The target was an AraC-type arabinose-binding/dimerisation domain-containing protein from Bacillales.

Target sequence: METKETPNVLDEKVKNSAAVLQMANAKVMNIQLRKGESIPEHHADAEVVIVVRKGRVQFTSEGETLEATPENVLHLAPMEKHQLLAAEDSDLLVFQIKA

Starting minibinder sequence: SFRRALAKALSSIVTLLELGALVGAKENIKKFLMRFLGYTEKEGKKLAEEIIKKEDYRLLYNIMKDFVEKNAPDYKPALDALEMMKEFIKEQEQ

Structure prediction before any mutation:
Amino acid sequence: METKETPNVLDEKVKNSAAVLQMANAKVMNIQLRKGESIPEHHADAEVVIVVRKGRVQFTSEGETLEATPENVLHLAPMEKHQLLAAEDSDLLVFQIKA
Amino acid sequence: SFRRALAKALSSIVTLLELGALVGAKENIKKFLMRFLGYTEKEGKKLAEEIIKKEDYRLLYNIMKDFVEKNAPDYKPALDALEMMKEFIKEQEQ
Repeated sequence: METKETPNVLDEKVKNSAAVLQMANAKVMNIQLRKGESIPEHHADAEVVIVVRKGRVQFTSEGETLEATPENVLHLAPMEKHQLLAAEDSDLLVFQIKA
Repeated sequence: SFRRALAKALSSIVTLLELGALVGAKENIKKFLMRFLGYTEKEGKKLAEEIIKKEDYRLLYNIMKDFVEKNAPDYKPALDALEMMKEFIKEQEQ
């Protein structure tokens, strides 16, 4: 049983990302973005689940845009291309899950 | 601005590497080499492929660090991106 610290650092940095946990078939990342910061288009060879702890992040996949917020959970299929744009200062967890 | 574009390029590469999005990371390394270091498409592709294939992230860090020190030495977002890259490398070595 363990905890991993993921303090919010957006008072000092415009963008931060770090690995949090590595498991046999899953990886957990923390990404923090000030409003207007982005991550360019990419994909993962895994199921991707996004949980937003604070803020609002726009995910765009093939011309369609959805907002990830603390009140929802976003799922991306393996190989589904996406990019991120922070609509507010945001803090999110990225779960990459392989079968 | 030049410095903002540099910092965004660096942090994007690191975040993509941390996500394991290696196709995207390779493309962004190539673009960084072309845009800021004057590589041709062929040269940038070759070095980006080599970095990813060999996992030579210390070479990449040294390229990034050298360019930042010469062109944006006091620009905090670029320095923060270098620190992110350094932490990524420490993670890979653990």

Nothing here rests on measurement; every structure and outcome is a computed prediction.

## Candidate 1: V23Q

With V23Q applied, the predicted hold on the target stayed about the same. Binder V23, in helix 2, had rested against target H43, whereas the glutamine only grazed that ring. Loosening the contact cost little, which suggested that it was a minor part of the interface. The starting design remained the incumbent.

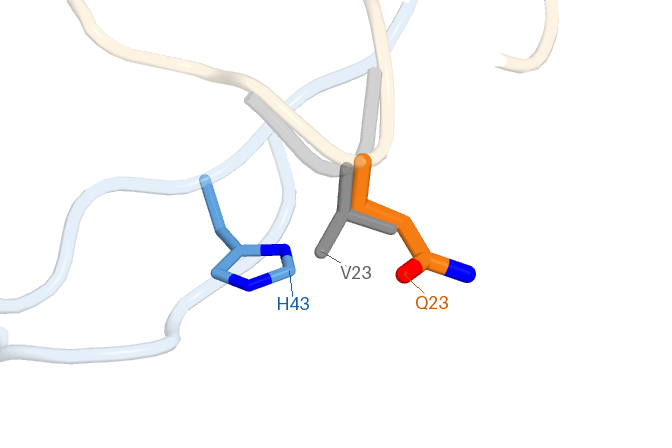
V23Q beside target H43, with the old side chain in gray, the new one in orange and the target in blue. Throughout, dashed lines are the polar contacts of just the one model drawn; a bond that most other predictions lack is treated as absent in the text.

## Candidate 2: E18P

The E18P variant showed much poorer predicted binding than the incumbent. Binder E18, in helix 1, had hydrogen-bonded to target S17 and lain against S17 and M29, while its backbone formed a hydrogen bond with target K27. The variant could not be placed reliably on the target. Proline lacks an amide hydrogen and restricts the backbone, so it probably distorted this stretch of helix.

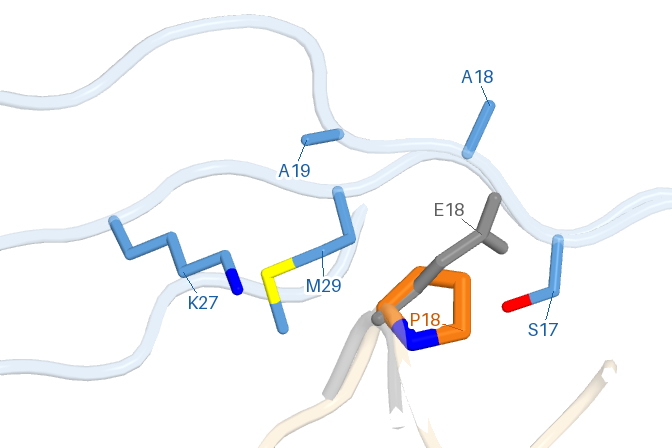
E18P with target S17, A18, A19, K27 and M29.

## Candidate 3: L16A

L16A sharply weakened predicted binding. The binder's leucine, also in helix 1, had leaned on target H42, and with alanine there no convincing complex emerged. A leucine can cover part of a histidine ring with nonpolar surface, and a lone methyl group was presumably too short to do the same.

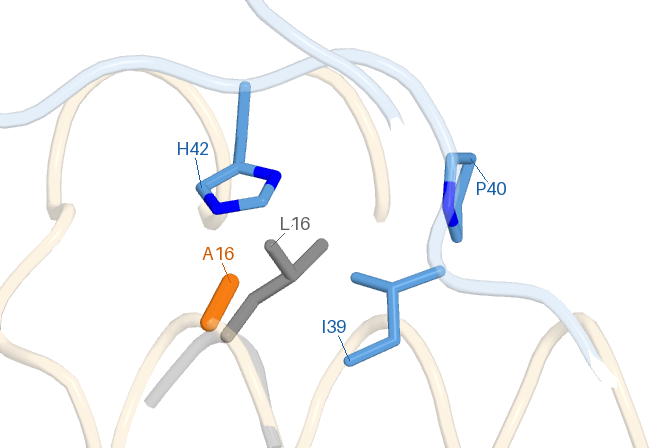
L16A with target I39, P40 and H42.

## Candidate 4: S12H

For the S12H variant, expected binding was weaker than the incumbent's. Serine and histidine at this helix 1 position both touched target P40, and binder T15 even picked up a contact with target K15. The contacts therefore did not explain the decline, though the bulkier ring may have been awkward to accommodate beside the proline.

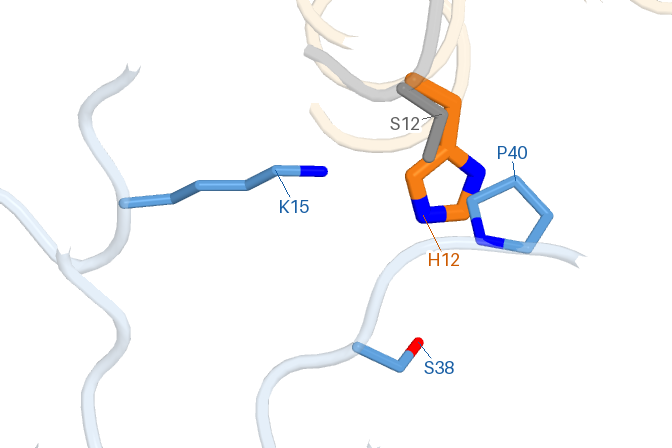
S12H with target K15, S38 and P40.

## Candidate 5: L19I

In the L19I variant, modelled recognition of the target was far poorer. Binder L19, in helix 1, had nestled among target M29, I31 and H42, with a backbone hydrogen bond to target Q96. Isoleucine kept all of these except M29, and binder E18 gained a hydrogen bond to the backbone of target A19. Since the two side chains are similarly hydrophobic, shape was the likelier problem: isoleucine branches nearer the backbone and fills space differently.

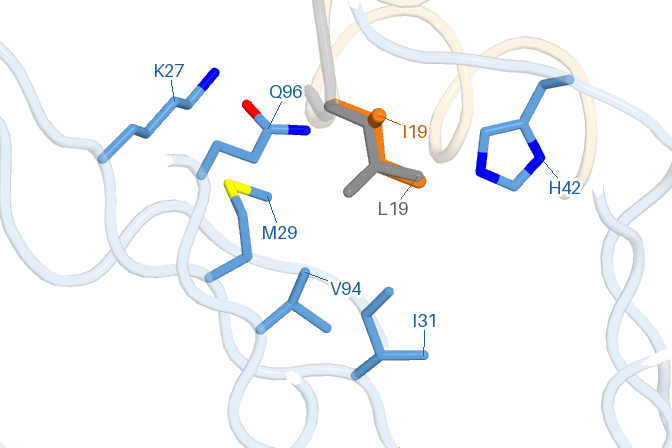
L19I among target residues including M29, I31, H42 and Q96.

## Candidate 6: L19D

When L19D was applied, the predicted interaction weakened severely. The leucine's packing against target M29, I31 and H42 gave way to a complex with no well-defined arrangement. Aspartate is shorter and charged, so it probably both underfilled this largely nonpolar patch and paid a penalty for shedding water there.

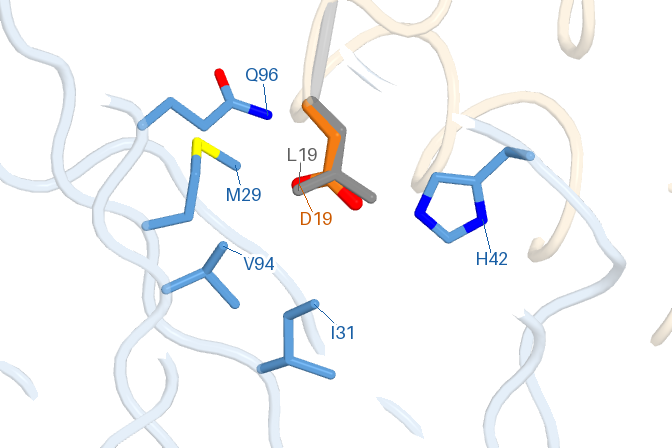
The L19D variant laid onto the incumbent's pose, with target M29, I31, H42, V94 and Q96.

## Candidate 7: E18T

The E18T variant showed essentially unchanged predicted binding, and the edit was not kept. Threonine gave up the glutamate's hydrogen bond to target S17 and its contact with M29, but lay against target S17 and A18 and retained the backbone hydrogen bond to target K27. Set beside the proline result, this suggested that backbone geometry mattered more here than the carboxylate.

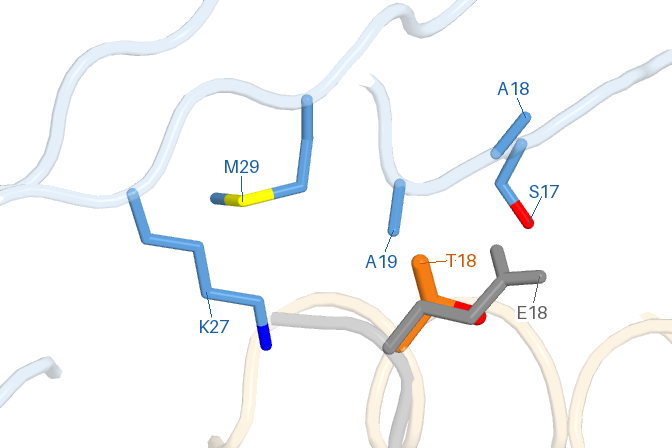
E18T with target S17, A18, A19, K27 and M29.

## Candidate 8: N28I

N28I had little effect on computed binding, so the incumbent stood. Binder N28, in helix 2, had only brushed target P40, and the isoleucine made no lasting contact with the target. Binder V23 also came away from target H43, a further hint that this contact was dispensable.

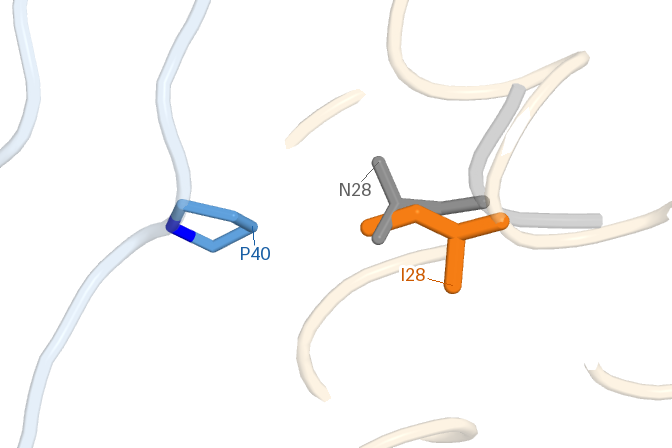
N28I with target P40.

## Candidate 9: E18K and L19A

For the variant combining E18K and L19A, expected binding fell far below the incumbent's. The original pair had spanned target S17, K27, M29, I31, H42 and Q96, and the new pair yielded no trustworthy placement. Alanine may have left a cavity, and lysine may have been repelled by target K27, but the effects of the two edits could not be separated.

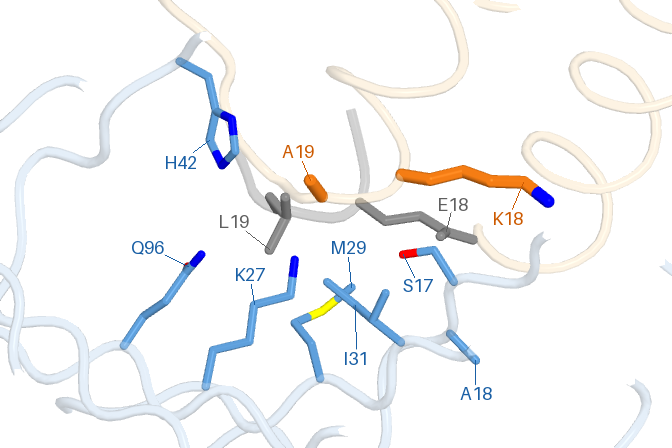
E18K and L19A with target residues including S17, K27, M29, I31 and H42.

## Candidate 10: T15W

In the T15W variant, predicted recognition was much poorer. Binder T15, in helix 1, had hydrogen-bonded to target S17 and fitted against S17 and I39. With tryptophan, the binder's position became uncertain. The indole was probably too large for a site where the helix ran close to the target's strands.

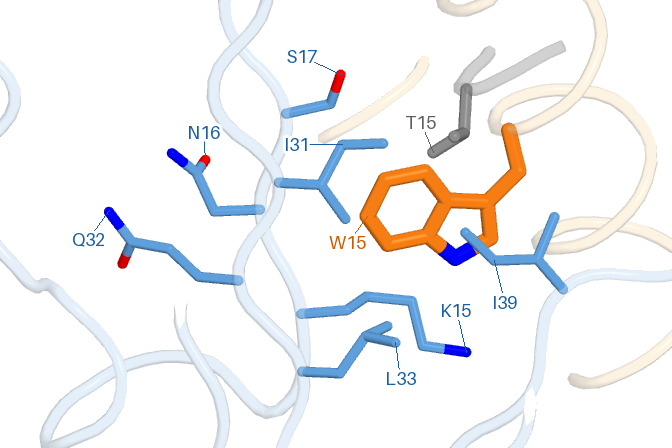
T15W with target residues including K15, S17, I31 and I39.

## Candidate 11: A21M

Once A21M was introduced, the modelled association became far weaker. Binder A21, in the loop between helices 1 and 2, had sat against target H42, and the methionine variant had no dependable binding mode. A plausible reading was that the turn had room for a methyl group beside the histidine, but not for a long side chain.

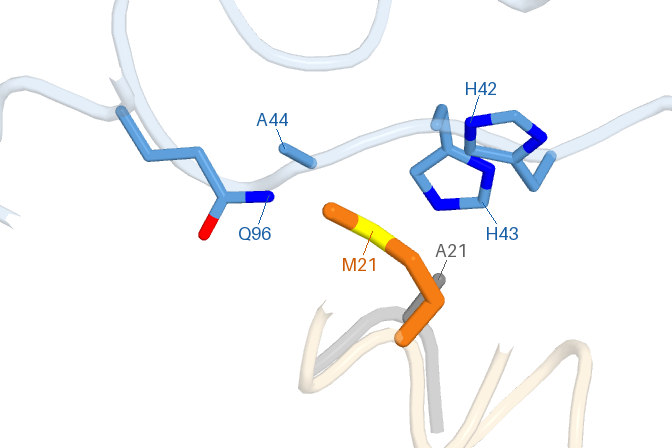
A21M with target H42, H43, A44 and Q96.

## Candidate 12: L16Q

The L16Q variant showed a large drop in predicted binding. Where leucine had covered target H42, the glutamine's contacts could not be assigned with confidence. Glutamine has ample reach but ends in a polar amide. Together with L16A, this suggested that the position needed nonpolar character as well as size.

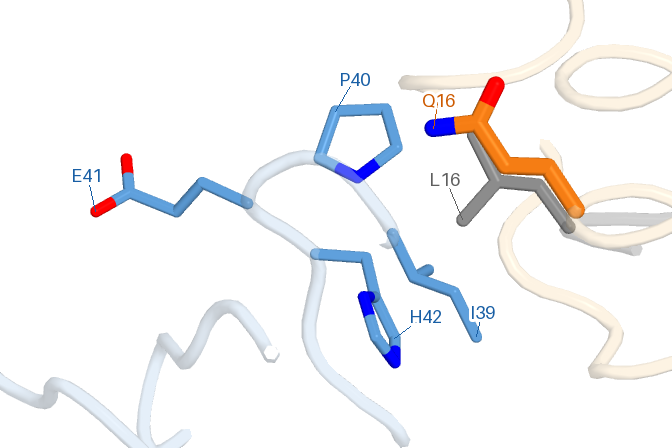
L16Q with target I39, P40, E41 and H42.

## Candidate 13: D80Y

D80Y greatly weakened computed binding. Binder D80, in helix 5, had lain against target K13, and tyrosine did too, but nearby binder K76 lost its hydrogen bond to the backbone of target E12. The ring may have disturbed the fit against this target loop. Removing a negative charge near a lysine could also have hurt, although the aspartate had shown no salt bridge.

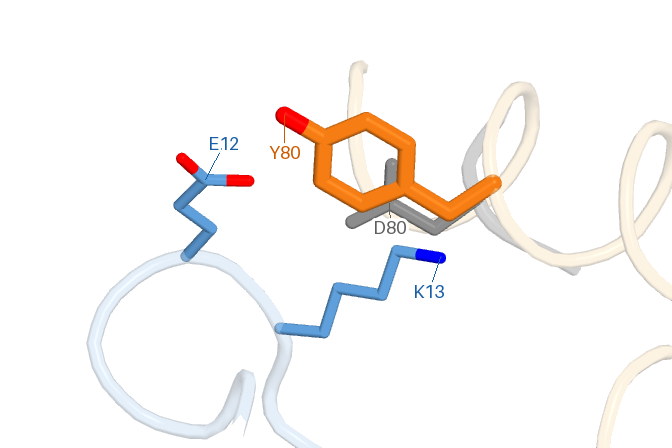
D80Y with target E12 and K13.

## Candidate 14: L16F and L19I

For the variant carrying L16F and L19I, binding was expected to be much weaker than the incumbent's. Both binder leucines had touched target H42, with L19 also reaching target M29 and I31, and their replacement left the docking unresolved. L19I had already been very damaging alone, so this said little about whether phenylalanine could be tolerated at position 16.

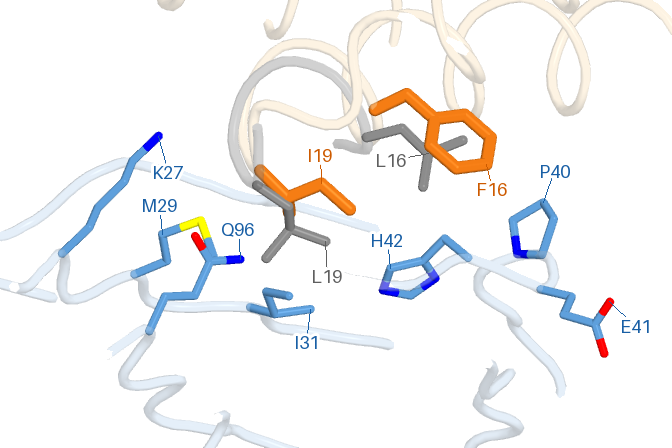
L16F and L19I with target residues including M29, I31, P40 and H42.

## Candidate 15: L19K and D80S

With L19K and D80S together, modelled recognition was far poorer. Binder L19 had occupied the patch around target M29 and I31, and binder D80 had met target K13; the variant gave no credible complex to compare. Placing a charge in that patch was a likely liability, as with L19D, but a contribution from the serine could not be excluded.

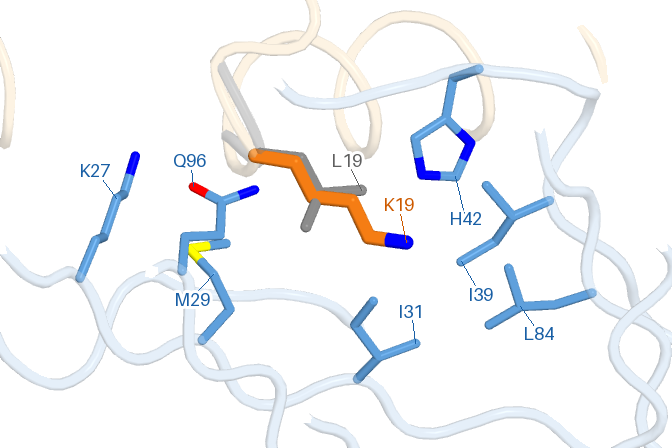
L19K in the variant laid onto the incumbent's pose, with target residues including K27, M29, I31 and H42.

## Candidate 16: S12L and E18W

When S12L and E18W were applied, predicted binding dropped steeply. Binder S12 had touched target P40, and binder E18 had engaged target S17, K27 and M29, but the variant found no clear seat on the target. Both edits added bulk along helix 1, so crowding was possible at either site. The starting design was still the incumbent.

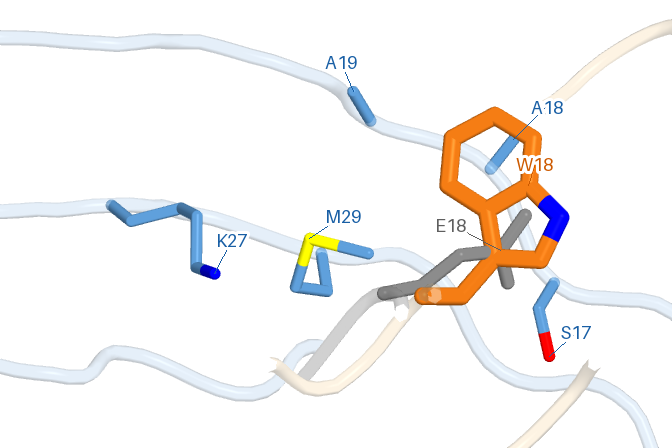
E18W with target S17, A18, A19, K27 and M29.

## Candidate 17: S12D and T15I

The variant with S12D and T15I showed better predicted binding and became the incumbent, carrying both edits forward. Binder D12 kept the serine's contact with target P40 and added a salt bridge to target K15. Binder I15 lost the threonine's hydrogen bond to target S17, but still packed against target S17 and I39 and now reached K15 as well.

The target lysine thus seemed to be met in complementary ways, by a carboxylate for its charge and a nonpolar side chain for its aliphatic stem. That apparently outweighed a new, potentially repulsive approach between binder K8 and the same lysine. Neither edit was tested alone, so the gain belonged to the pair.

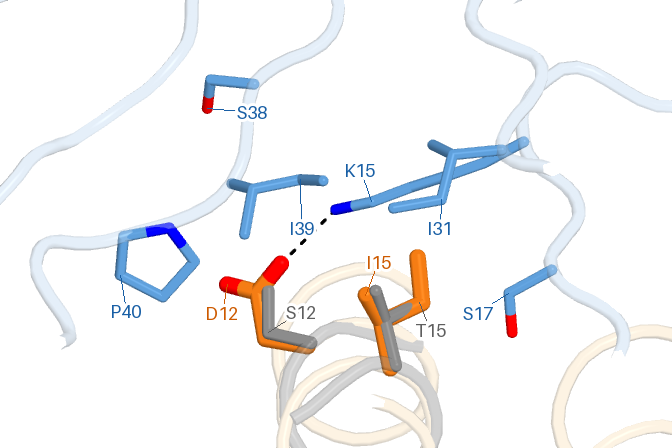
S12D and T15I with target residues including K15, S17, I39 and P40.

## Candidate 18: G24A

G24A improved predicted binding over the new incumbent and was kept. Binder G24, in helix 2, had made no persistent contact with the target, whereas the alanine's methyl group settled against target H42. It probably filled a small gap beside the ring. Alanine also favors helices more than glycine does, which may have steadied this segment.

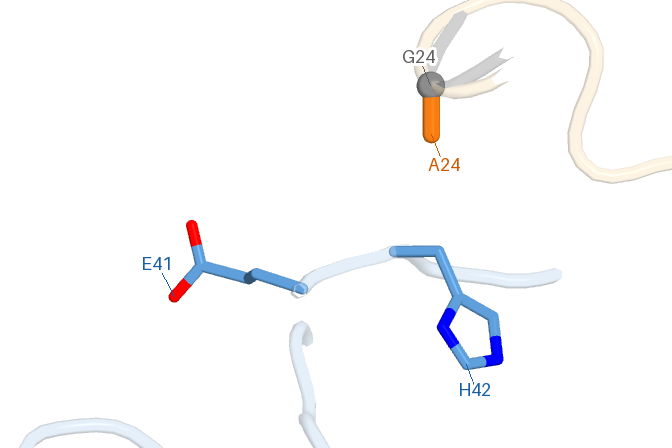
G24A with target E41 and H42.

## The final design

The best design was candidate 18, which carried S12D, T15I and G24A. It was predicted to bind far better than the starting design, and its interface was modelled with confidence.

Final sequence: SFRRALAKALSDIVILLELGALVAAKENIKKFLMRFLGYTEKEGKKLAEEIIKKEDYRLLYNIMKDFVEKNAPDYKPALDALEMMKEFIKEQEQ

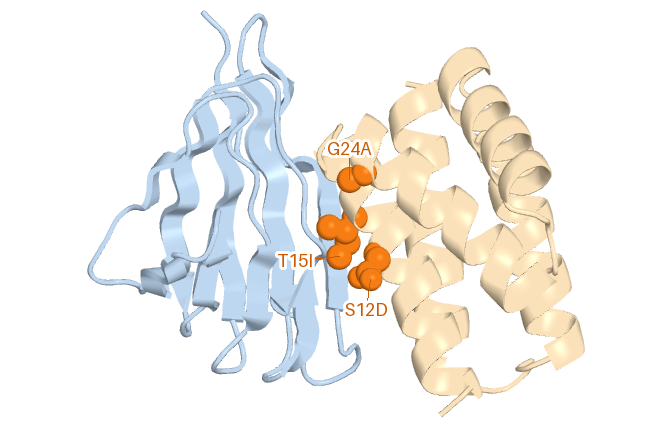
The whole final complex, with the target in pale blue, the binder in pale orange and the side chains changed by S12D, T15I and G24A as orange spheres.

## What this target wants from a binder

The predictions favored close nonpolar packing around target H42, supplied by binder L16, L19, A21 and A24. Leucine was preferred at positions 16 and 19, the latter also reaching target I31, and even isoleucine was a poor substitute at 19. In the final complex binder L19 no longer touched target M29, so its overall fit probably counted for more than that particular contact. Alanine did better than methionine at position 21 and better than glycine at 24.

Toward target K15, S17, I39 and P40, the favored combination was an acidic side chain at binder position 12 with a medium-sized hydrophobic one at 15. Binder position 18 accepted glutamate or threonine, both of which preserved the backbone hydrogen bond to target K27. On helix 5, the predictions supported keeping binder D80 beside target K13, with binder K76 bonded to the backbone of target E12. Binder positions 23 and 28 appeared more forgiving, though each saw only one substitution.

The changes to avoid, by these predictions, were proline at binder position 18, a small or polar residue at 16, charge or altered branching at 19, and large side chains at 15, 21 or 80, with histidine at 12 a milder liability. The favored edits added only modest bulk and matched the charge or nonpolar surface of the target residues close by.